# Mutations in a minibinder against a Fusarium Y3-like protein

The target was the glycan binding protein Y3-like domain-containing protein from Fusarium.

Target sequence: MKLTSFLITIGASSAAAFPNTLHKRDCHESGVTWGAEKFLALQTAQEYCDGKINRPFTTAGQYINKCVNLSSNKKMDFFLRYDSEIPADGPPHAVEKNLCTEYFHREINGCDHGGRSSYPATEGAGALTFSADPNEGNCA

Starting minibinder: DEEVAVELSQYGATLSVLKNLGIRIRDSSGKEVSEAEFKKAMRKKYGEDLSDKDLDELLAQMEEQARKLLKEQQ

Modelled complex:
Amino acid sequence: MKLTSFLITIGASSAAAFPNTLHKRDCHESGVTWGAEKFLALQTAQEYCDGKINRPFTTAGQYINKCVNLSSNKKMDFFLRYDSEIPADGPPHAVEKNLCTEYFHREINGCDHGGRSSYPATEGAGALTFSADPNEGNCA
Amino acid sequence: DEEVAVELSQYGATLSVLKNLGIRIRDSSGKEVSEAEFKKAMRKKYGEDLSDKDLDELLAQMEEQARKLLKEQQ
């Protein structure tokens, strides 16, 4: 018998997503949904933003994409693109992990079939494009 | 009554099952939490725009998993 006691650990988290942040969103209107795998998708996005996606970009248009299997016949495709110019002689630009997590979570929560959003540059971050899509099948 | 706890690490939550009494939700310190408290915590972690439908489906999945494990231990 295994007896294990855990919980939702509510550490320091990013501010809640508020609707007054302007961005352009394009939800898919049909196809595979997140369905039963929604919470796995949310957790997976956080894990990638904590390390694998949150790395410096060196030029505009540079992107990261990743495929993760969610179930035997459902996968998730992540996409993150840096859209602002970065001076060739300047430092690389990174996306802060809480911002990365928040923006992927918005795609998953806001678009049942997946979607893509573009965010304009702000004082602390360049312009960004995020996409998260559930798809049939398995990652290659 | 015997209690069987199920770790659902992908959700950061634990569901414990008492063989004769039903399903209980516990935090990481082992303290029992209500369904309302669980939903509030999930929204704080994964987004305030999570619907009650999403969270009810998660709880149903957690319950199904817990009851499956109870059967396997009989």

Every structure and binding outcome here was computed, and none was measured by experiment.

## R26I/S28H

Introduced into the starting binder, R26I/S28H was predicted to be about neutral for binding. Binder R26 had grazed target F6, and loop residue S28 had rested against target L7. Neither replacement kept a steady contact, and binder A41 also left target I10. These contacts near the target's N-terminus therefore seemed to contribute little. The starting design remained the incumbent.

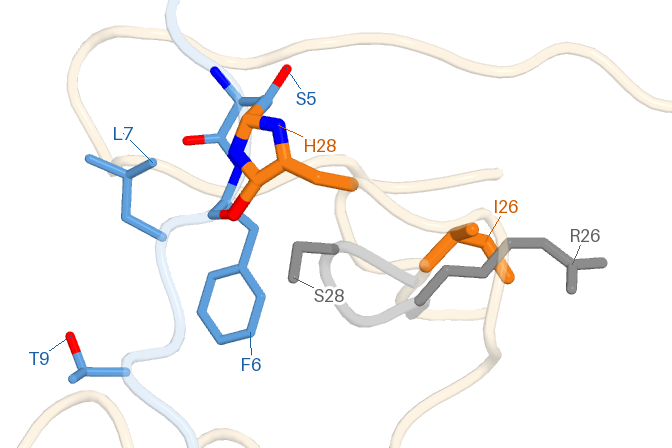
S28H and R26I near target F6 and L7, with old side chains in gray, new ones in orange and target residues in blue. Dashes in these pictures mark polar contacts in a single prediction; a bond that most other predictions lack is treated as absent in the text.

## A5V/Q10S/R26V/L58I

Grafting A5V/Q10S/R26V/L58I onto the incumbent greatly loosened its predicted grip. In the binder's first strand, A5 had lain against target L3 and T4 while Q10 brushed target Q43. Binder R26 was marginal, but L58, in the second helix, had met target F39. Isoleucine branches close to the backbone and may have fitted that helix poorly. The candidate could not be placed reliably, so the cause stayed open, and it was dropped.

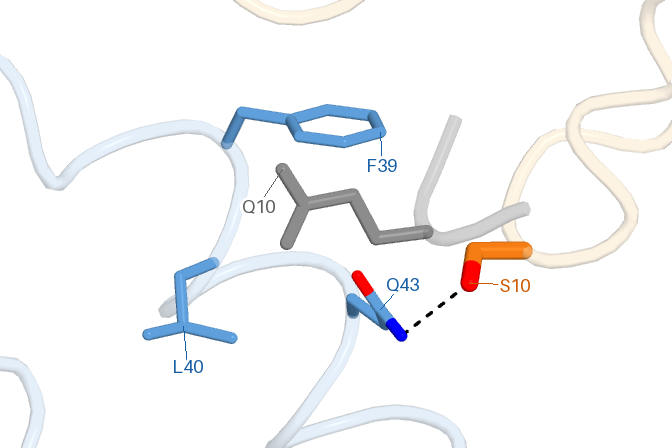
Q10S beside target F39, L40 and Q43.

## E7L/K44Y

The E7L/K44Y candidate was predicted to bind less strongly than the incumbent. Binder E7, in the first strand, had leaned on target F6, and K44, in the first helix, had only skimmed target S13. Both mutations traded a charge for a more hydrophobic side chain. The resulting complex was too uncertain to read, and the old contacts did not explain the decline. Neither mutation was kept.

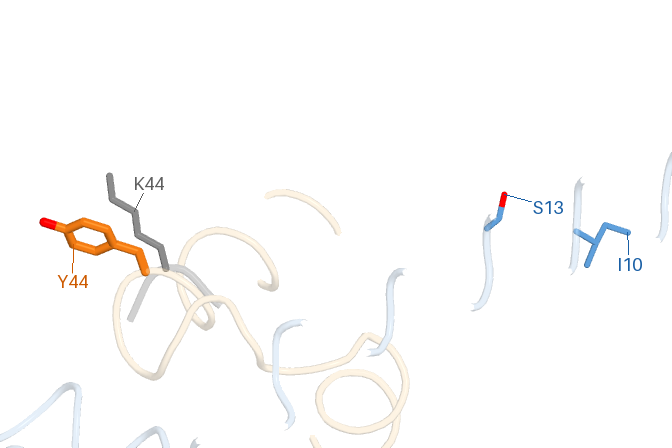
K44Y near target I10 and S13.

## T14D/F38M/Y46N/G47R

Modeling suggested that T14D/F38M/Y46N/G47R made binding much looser than the incumbent's. Binder Y46, in the first helix, had spread across target F39, L42, Q43 and H105, with its backbone hydrogen-bonded to target N109. Asparagine is too small to cover that surface, making it a plausible culprit. However, no dependable pose emerged, and the other mutations also altered residues touching the target: T14 at F6, F38 at I8 and, lightly, G47 at N109. The incumbent stayed.

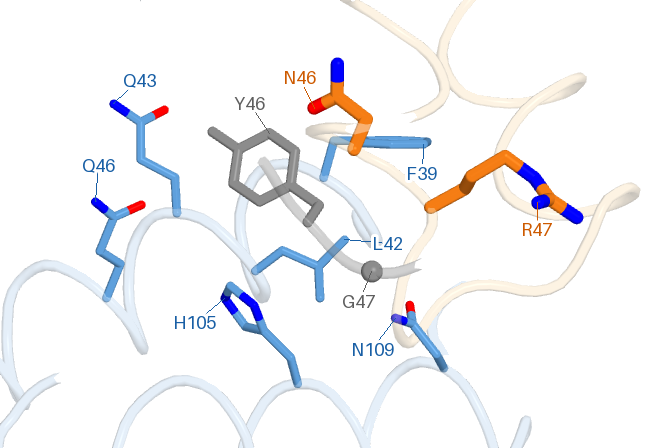
Y46N and G47R, overlaid on the incumbent's pose, near target F39, L42, Q43, H105 and N109.

## E3D/F38L/L50F/D54E

In this binder, E3D/F38L/L50F/D54E was a major predicted setback. Binder L50, in the loop between the helices, had sat against target F39 and N109, while D54 formed a salt bridge with target K38. A bulkier ring and a longer acid could have upset that spacing. Binder E3 and F38 had touched target L3 and I8, the former only faintly. The candidate's position could not be resolved, and it was discarded.

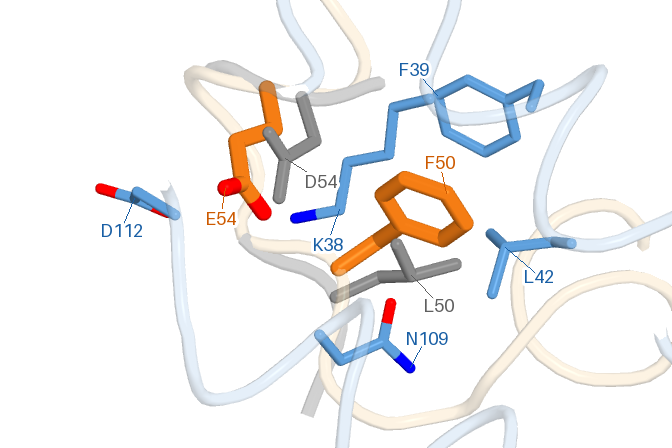
L50F and D54E, overlaid on the incumbent's pose, near target K38, F39 and N109.

## Q10K/L21G/L58H/E63K

Adding Q10K/L21G/L58H/E63K to the incumbent greatly improved its predicted grip. Binder H58 met target F39 as leucine had, now offering a flat, polar ring to the phenyl group. Binder K10 gave up the glutamine's light touch on target Q43, and positions 21 and 63 had no steady target contact before or after.

The pose shifted. Binder Y11, a loop residue already on target F39, extended onto target L40 and Q43, while binder A41 left target I10 and binder D54 left target F39. Better seating of Y11 may have supplied the gain, though no single mutation could be credited. This candidate became the incumbent.

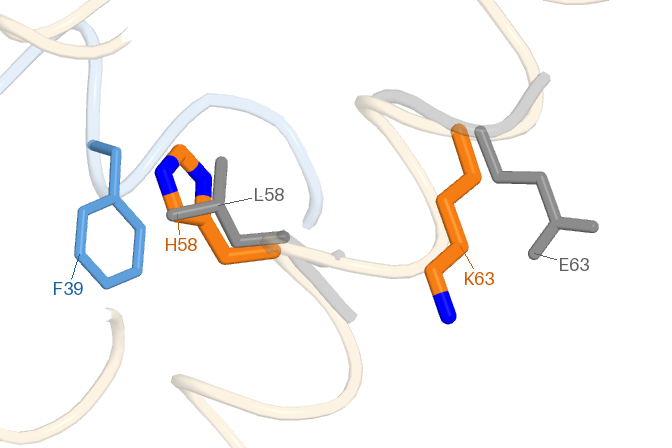
L58H and E63K, with target F39.

## H58Q/Q61R

The H58Q/Q61R candidate was expected to bind far less strongly. Both mutations fell in the binder's second helix, where H58 had met target F39 and Q61 had met target A36. Glutamine removed the ring, and arginine put a long, charged chain by a small nonpolar residue. Either could have hurt, but the model gave no trustworthy arrangement to inspect. The incumbent was retained.

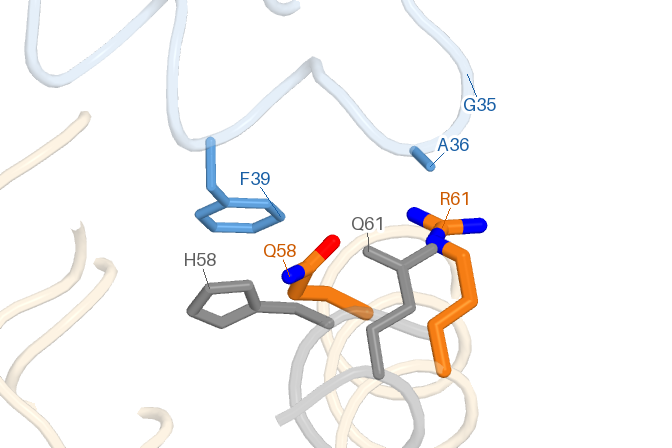
Q61R and H58Q near target G35, A36 and F39.

## Y11F/M42K/L50V/Q61L

According to the model, Y11F/M42K/L50V/Q61L loosened binding sharply. Binder Y11 lost its hydroxyl beside target F39, L40 and Q43, and L50 was shortened beside target F39 and N109. M42K brought a charge to a position that had grazed target F39, while Q61L removed an amide by target A36. Several sides of the F39 patch thus changed together, and the complex was left ill-defined. The candidate was set aside.

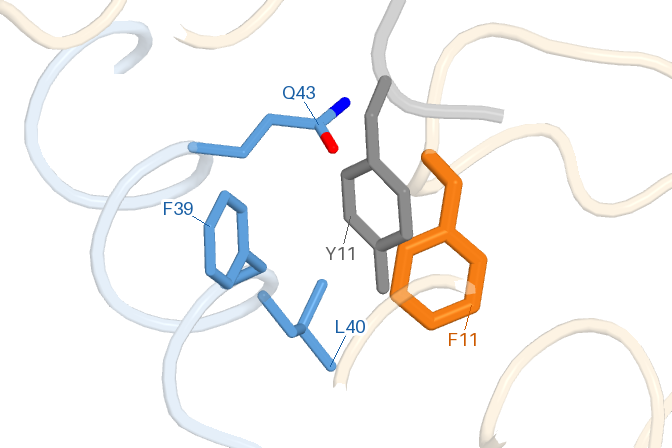
Y11F beside target F39, L40 and Q43.

## S29N/V33L

Introduced into the incumbent, S29N/V33L was a clear predicted improvement. Both positions lay in a binder loop and made no steady target contact in either form. Elsewhere, binder Y46 gained a hydrogen bond to target Q43 and stopped resting on target H105. The mutations may have acted indirectly, by adjusting how the first helix presented that tyrosine. Both were carried forward in the new incumbent.

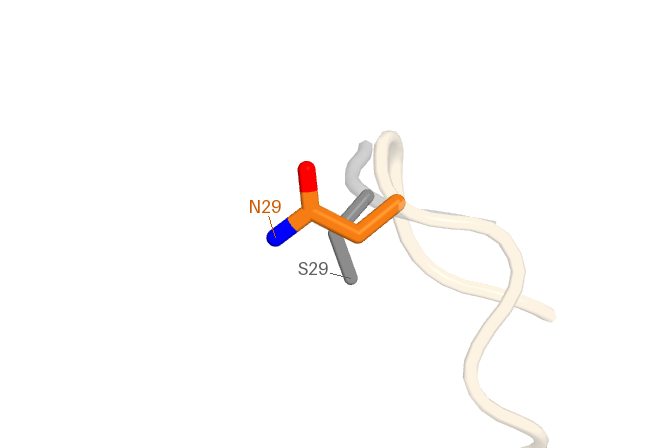
S29N, with no target residue close enough to be drawn.

## Y11L/Y46L

Grafting Y11L/Y46L onto the incumbent severely weakened its predicted hold. In the incumbent, each tyrosine combined broad packing around target F39 with a polar anchor: Y11 hydrogen-bonded to the backbone of target L40, and Y46 to target Q43. Leucine keeps hydrophobic character but offers neither the ring nor the hydroxyl, which probably mattered here. No convincing pose was found, and the tyrosines stayed.

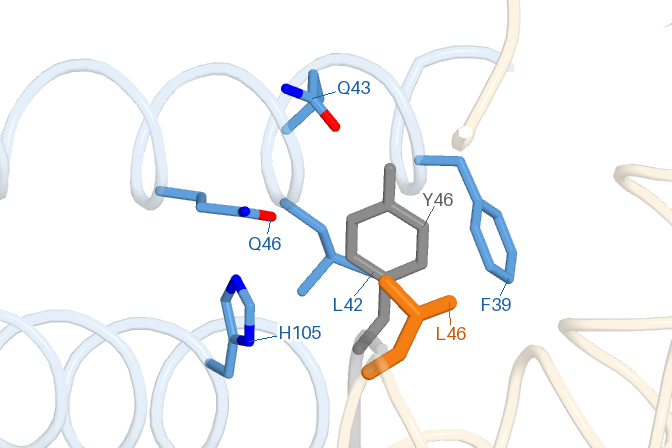
Y46L, overlaid on the incumbent's pose, near target F39, L42, Q43, Q46 and H105.

## K45R/H58M

The K45R/H58M candidate was computed to bind much less strongly. In the binder's first helix, R45 still skimmed target Q46 and H105 but lost the lysine's faint contact with target Q43. Binder M58 kept the contact with target F39, and binder D54 regained one there. However, the hydrogen bond from binder Y46 to target Q43 disappeared. Covering F39 was apparently not enough, and the lost bond may explain part of the drop. The incumbent stood.

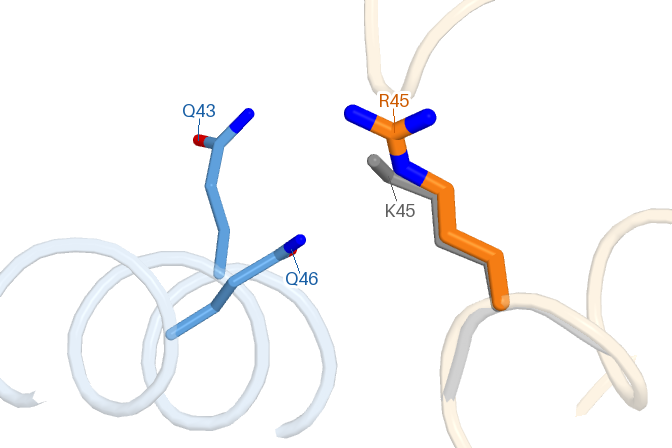
K45R beside target Q43 and Q46.

## M42V/Y46R

The computed result for M42V/Y46R was far looser binding than the incumbent's. Binder M42 had only brushed target F39, whereas Y46, a helical turn away, covered target F39, L42 and Q43. Arginine can hydrogen-bond, but its charge and flexibility probably suited that partly hydrophobic surface poorly. Valine, a weak helix former, may have added to the cost. The candidate had no reliable placement and was dropped.

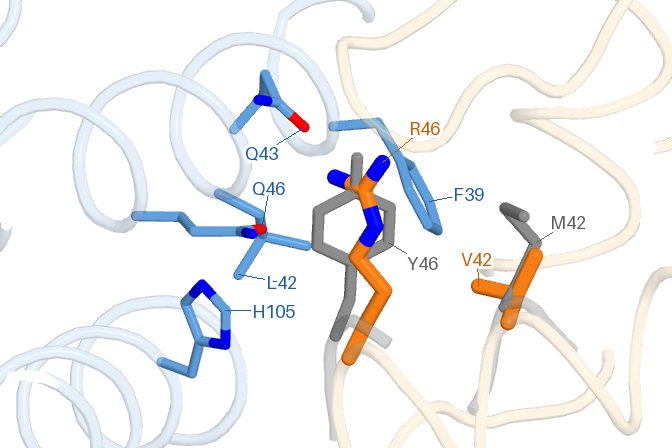
Y46R and M42V, overlaid on the incumbent's pose, near target F39, L42, Q43, Q46 and H105.

## D49Q/L50A/L55Y/Q61E

For this binder, D49Q/L50A/L55Y/Q61E was a large predicted step backward. Binder loop residue D49 had packed against target N109 and hydrogen-bonded to it, and glutamine altered both its reach and its charge. By target F39, L50A removed bulk while L55Y, in the second helix, added it. Q61E placed a charge near target A36. The uncertain complex could not separate these effects, and none of the mutations was kept.

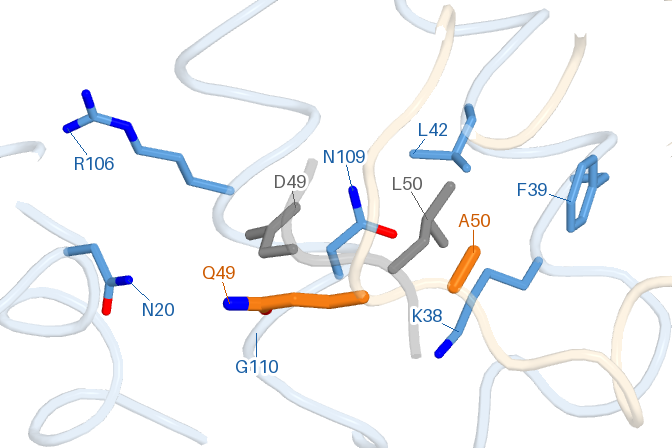
D49Q and L50A near target K38, F39, L42 and N109.

## L33V/D49F

Placing L33V/D49F on the incumbent greatly reduced its predicted grip. L33V restored the starting valine at a binder position with no steady target contact. D49F replaced a hydrogen-bonding partner of target N109 with a large nonpolar ring. That loss was the more direct explanation, although the reversion undid part of an earlier favorable pair. The model settled on no clear pose, and the incumbent remained.

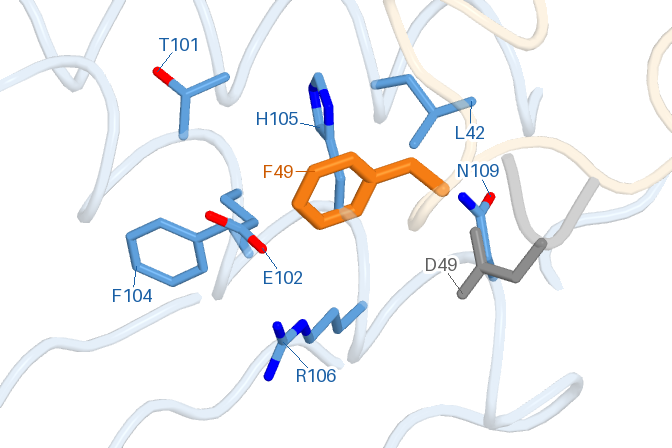
D49F, overlaid on the incumbent's pose, near target H105, R106 and N109.

## L55I/Q61K

The L55I/Q61K candidate was predicted to bind far more weakly. Binder L55 had lain against target F39, and Q61 against target A36. Isoleucine preserved size and hydrophobicity but moved the branch point, while lysine added charge. The second helix may have needed both leucine's shape and a neutral residue at 61, but without a credible complex this remained a guess. The candidate was discarded.

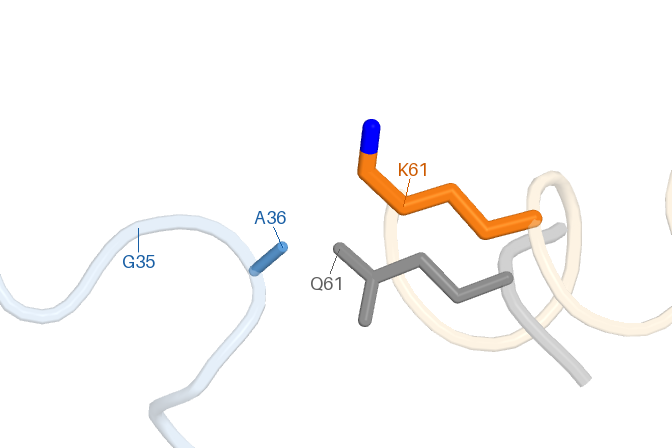
Q61K beside target G35 and A36.

## Y11L/K45M/D49V/D54E

Modeling indicated that Y11L/K45M/D49V/D54E loosened binding greatly relative to the incumbent. Y11L and D49V removed side chains that had hydrogen-bonded to the target's L40 backbone and N109, respectively. D54E lengthened the acid paired with target K38, and K45M neutralized a residue at the interface's edge. Disturbing so much polar chemistry plausibly left the binder poorly oriented, and its position was indeed uncertain. The incumbent stayed.

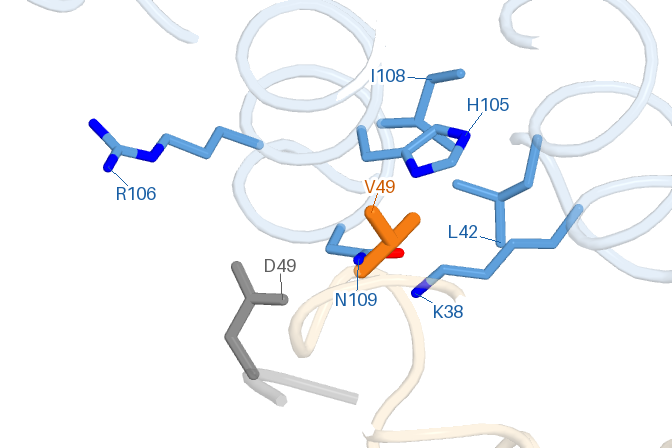
D49V, overlaid on the incumbent's pose, near target H105, R106 and N109.

## Y11L/Q61S

Introduced into the incumbent, Y11L/Q61S was a severe predicted setback. Leucine at binder position 11 could not reproduce the tyrosine's hydrogen bond to target L40, and serine at 61 had less reach toward target A36. No well-defined complex resulted. Every candidate carrying Y11L had fared badly, which suggested a need for tyrosine, though other mutations always accompanied it. Neither mutation was carried forward.

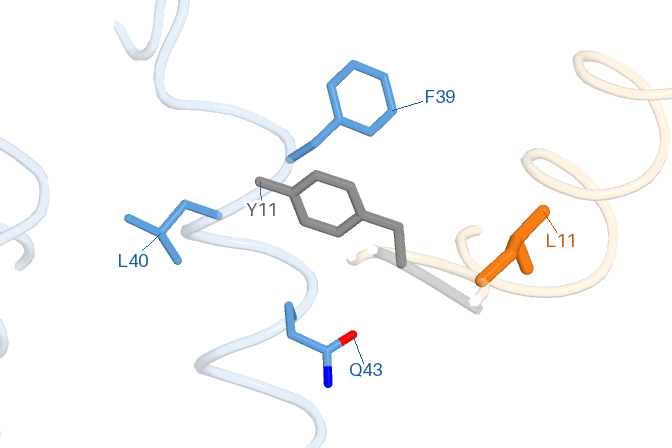
Y11L beside target F39, L40 and Q43.

## Y11F/L50V

Grafting Y11F/L50V onto the incumbent greatly loosened its modeled grip. Binder F11 still lay against target F39, L40 and Q43 but, lacking a hydroxyl, lost the bond to the L40 backbone. The shorter binder V50 kept target F39 but no longer reached target N109. Binder Y46 also lost its hydrogen bond to target Q43. Much of the packing survived, so the polar anchors and leucine's reach were the likely missing pieces. The incumbent was retained.

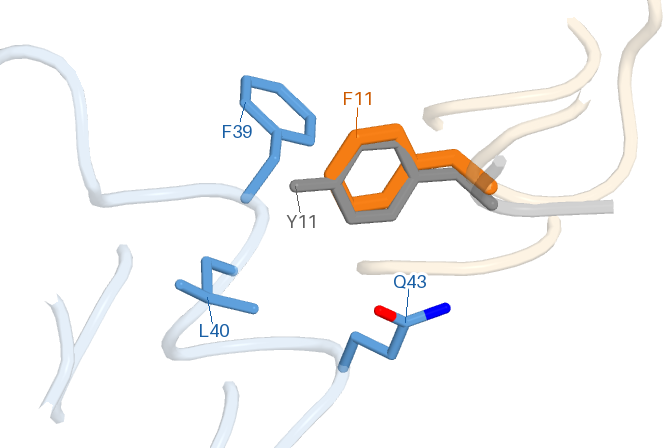
Y11F with target F39, L40 and Q43.

## G47A/D49A/L50I/L55F

The G47A/D49A/L50I/L55F candidate was expected to bind far less strongly. In the binder loop facing target N109, G47A restricted the backbone and D49A removed a hydrogen-bonding side chain. L50I and L55F reshaped the surface presented to target F39. The loop may have needed its original geometry, but no secure pose was available to check this. The candidate was dropped.

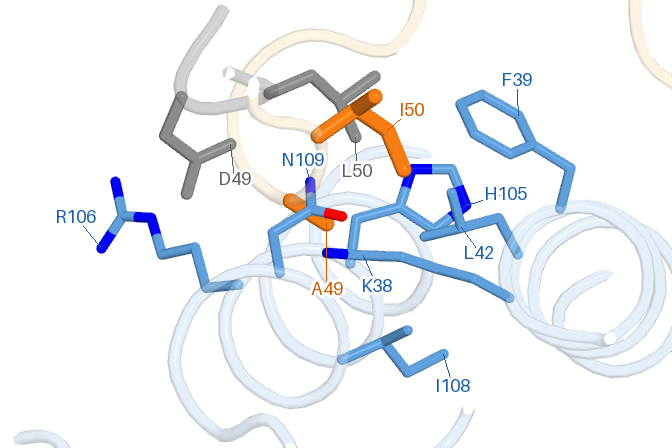
L50I and D49A, overlaid on the incumbent's pose, near target K38, F39, L42 and N109.

## The final design and what the target favored

The best design carried Q10K/L21G/S29N/V33L/L58H/E63K. It had a confidently modeled interface and was predicted to bind far better than the start.

Final minibinder: DEEVAVELSKYGATLSVLKNGGIRIRDSNGKELSEAEFKKAMRKKYGEDLSDKDLDEHLAQMKEQARKLLKEQQ

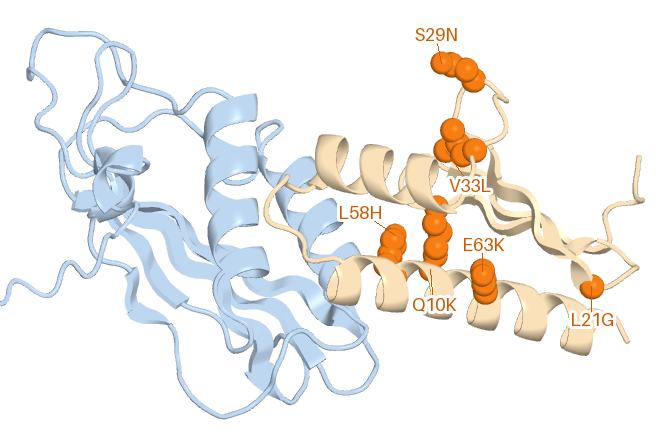
The whole final complex, with the target in pale blue, the binder in pale orange and side chains that differ from the start as orange spheres.

The predictions favored a binder that surrounded target F39 and secured the edges of that patch with polar contacts. Tyrosine was preferred at binder positions 11 and 46, both against F39. Y11 also covered target L40 and Q43 and hydrogen-bonded to the L40 backbone. Y46 covered target L42 and Q43, bonded to Q43 and used its own backbone to bond to target N109.

Leucines at binder positions 50 and 55 and histidine at 58 completed the packing on target F39. Short acids suited the rim, with binder D49 at target N109 and binder D54 at target K38, while neutral binder Q61 rested on target A36. Contacts with the target's N-terminal stretch were not among those that defined the final interface.

The predictions argued against replacing either tyrosine, reshaping the leucines, or altering the aspartates, H58 or Q61, even conservatively. Because mutations always came in groups, these preferences were inferred rather than isolated. The predicted gains came from candidates that preserved the tyrosines and their polar chemistry while mostly changing residues outside the contact surface.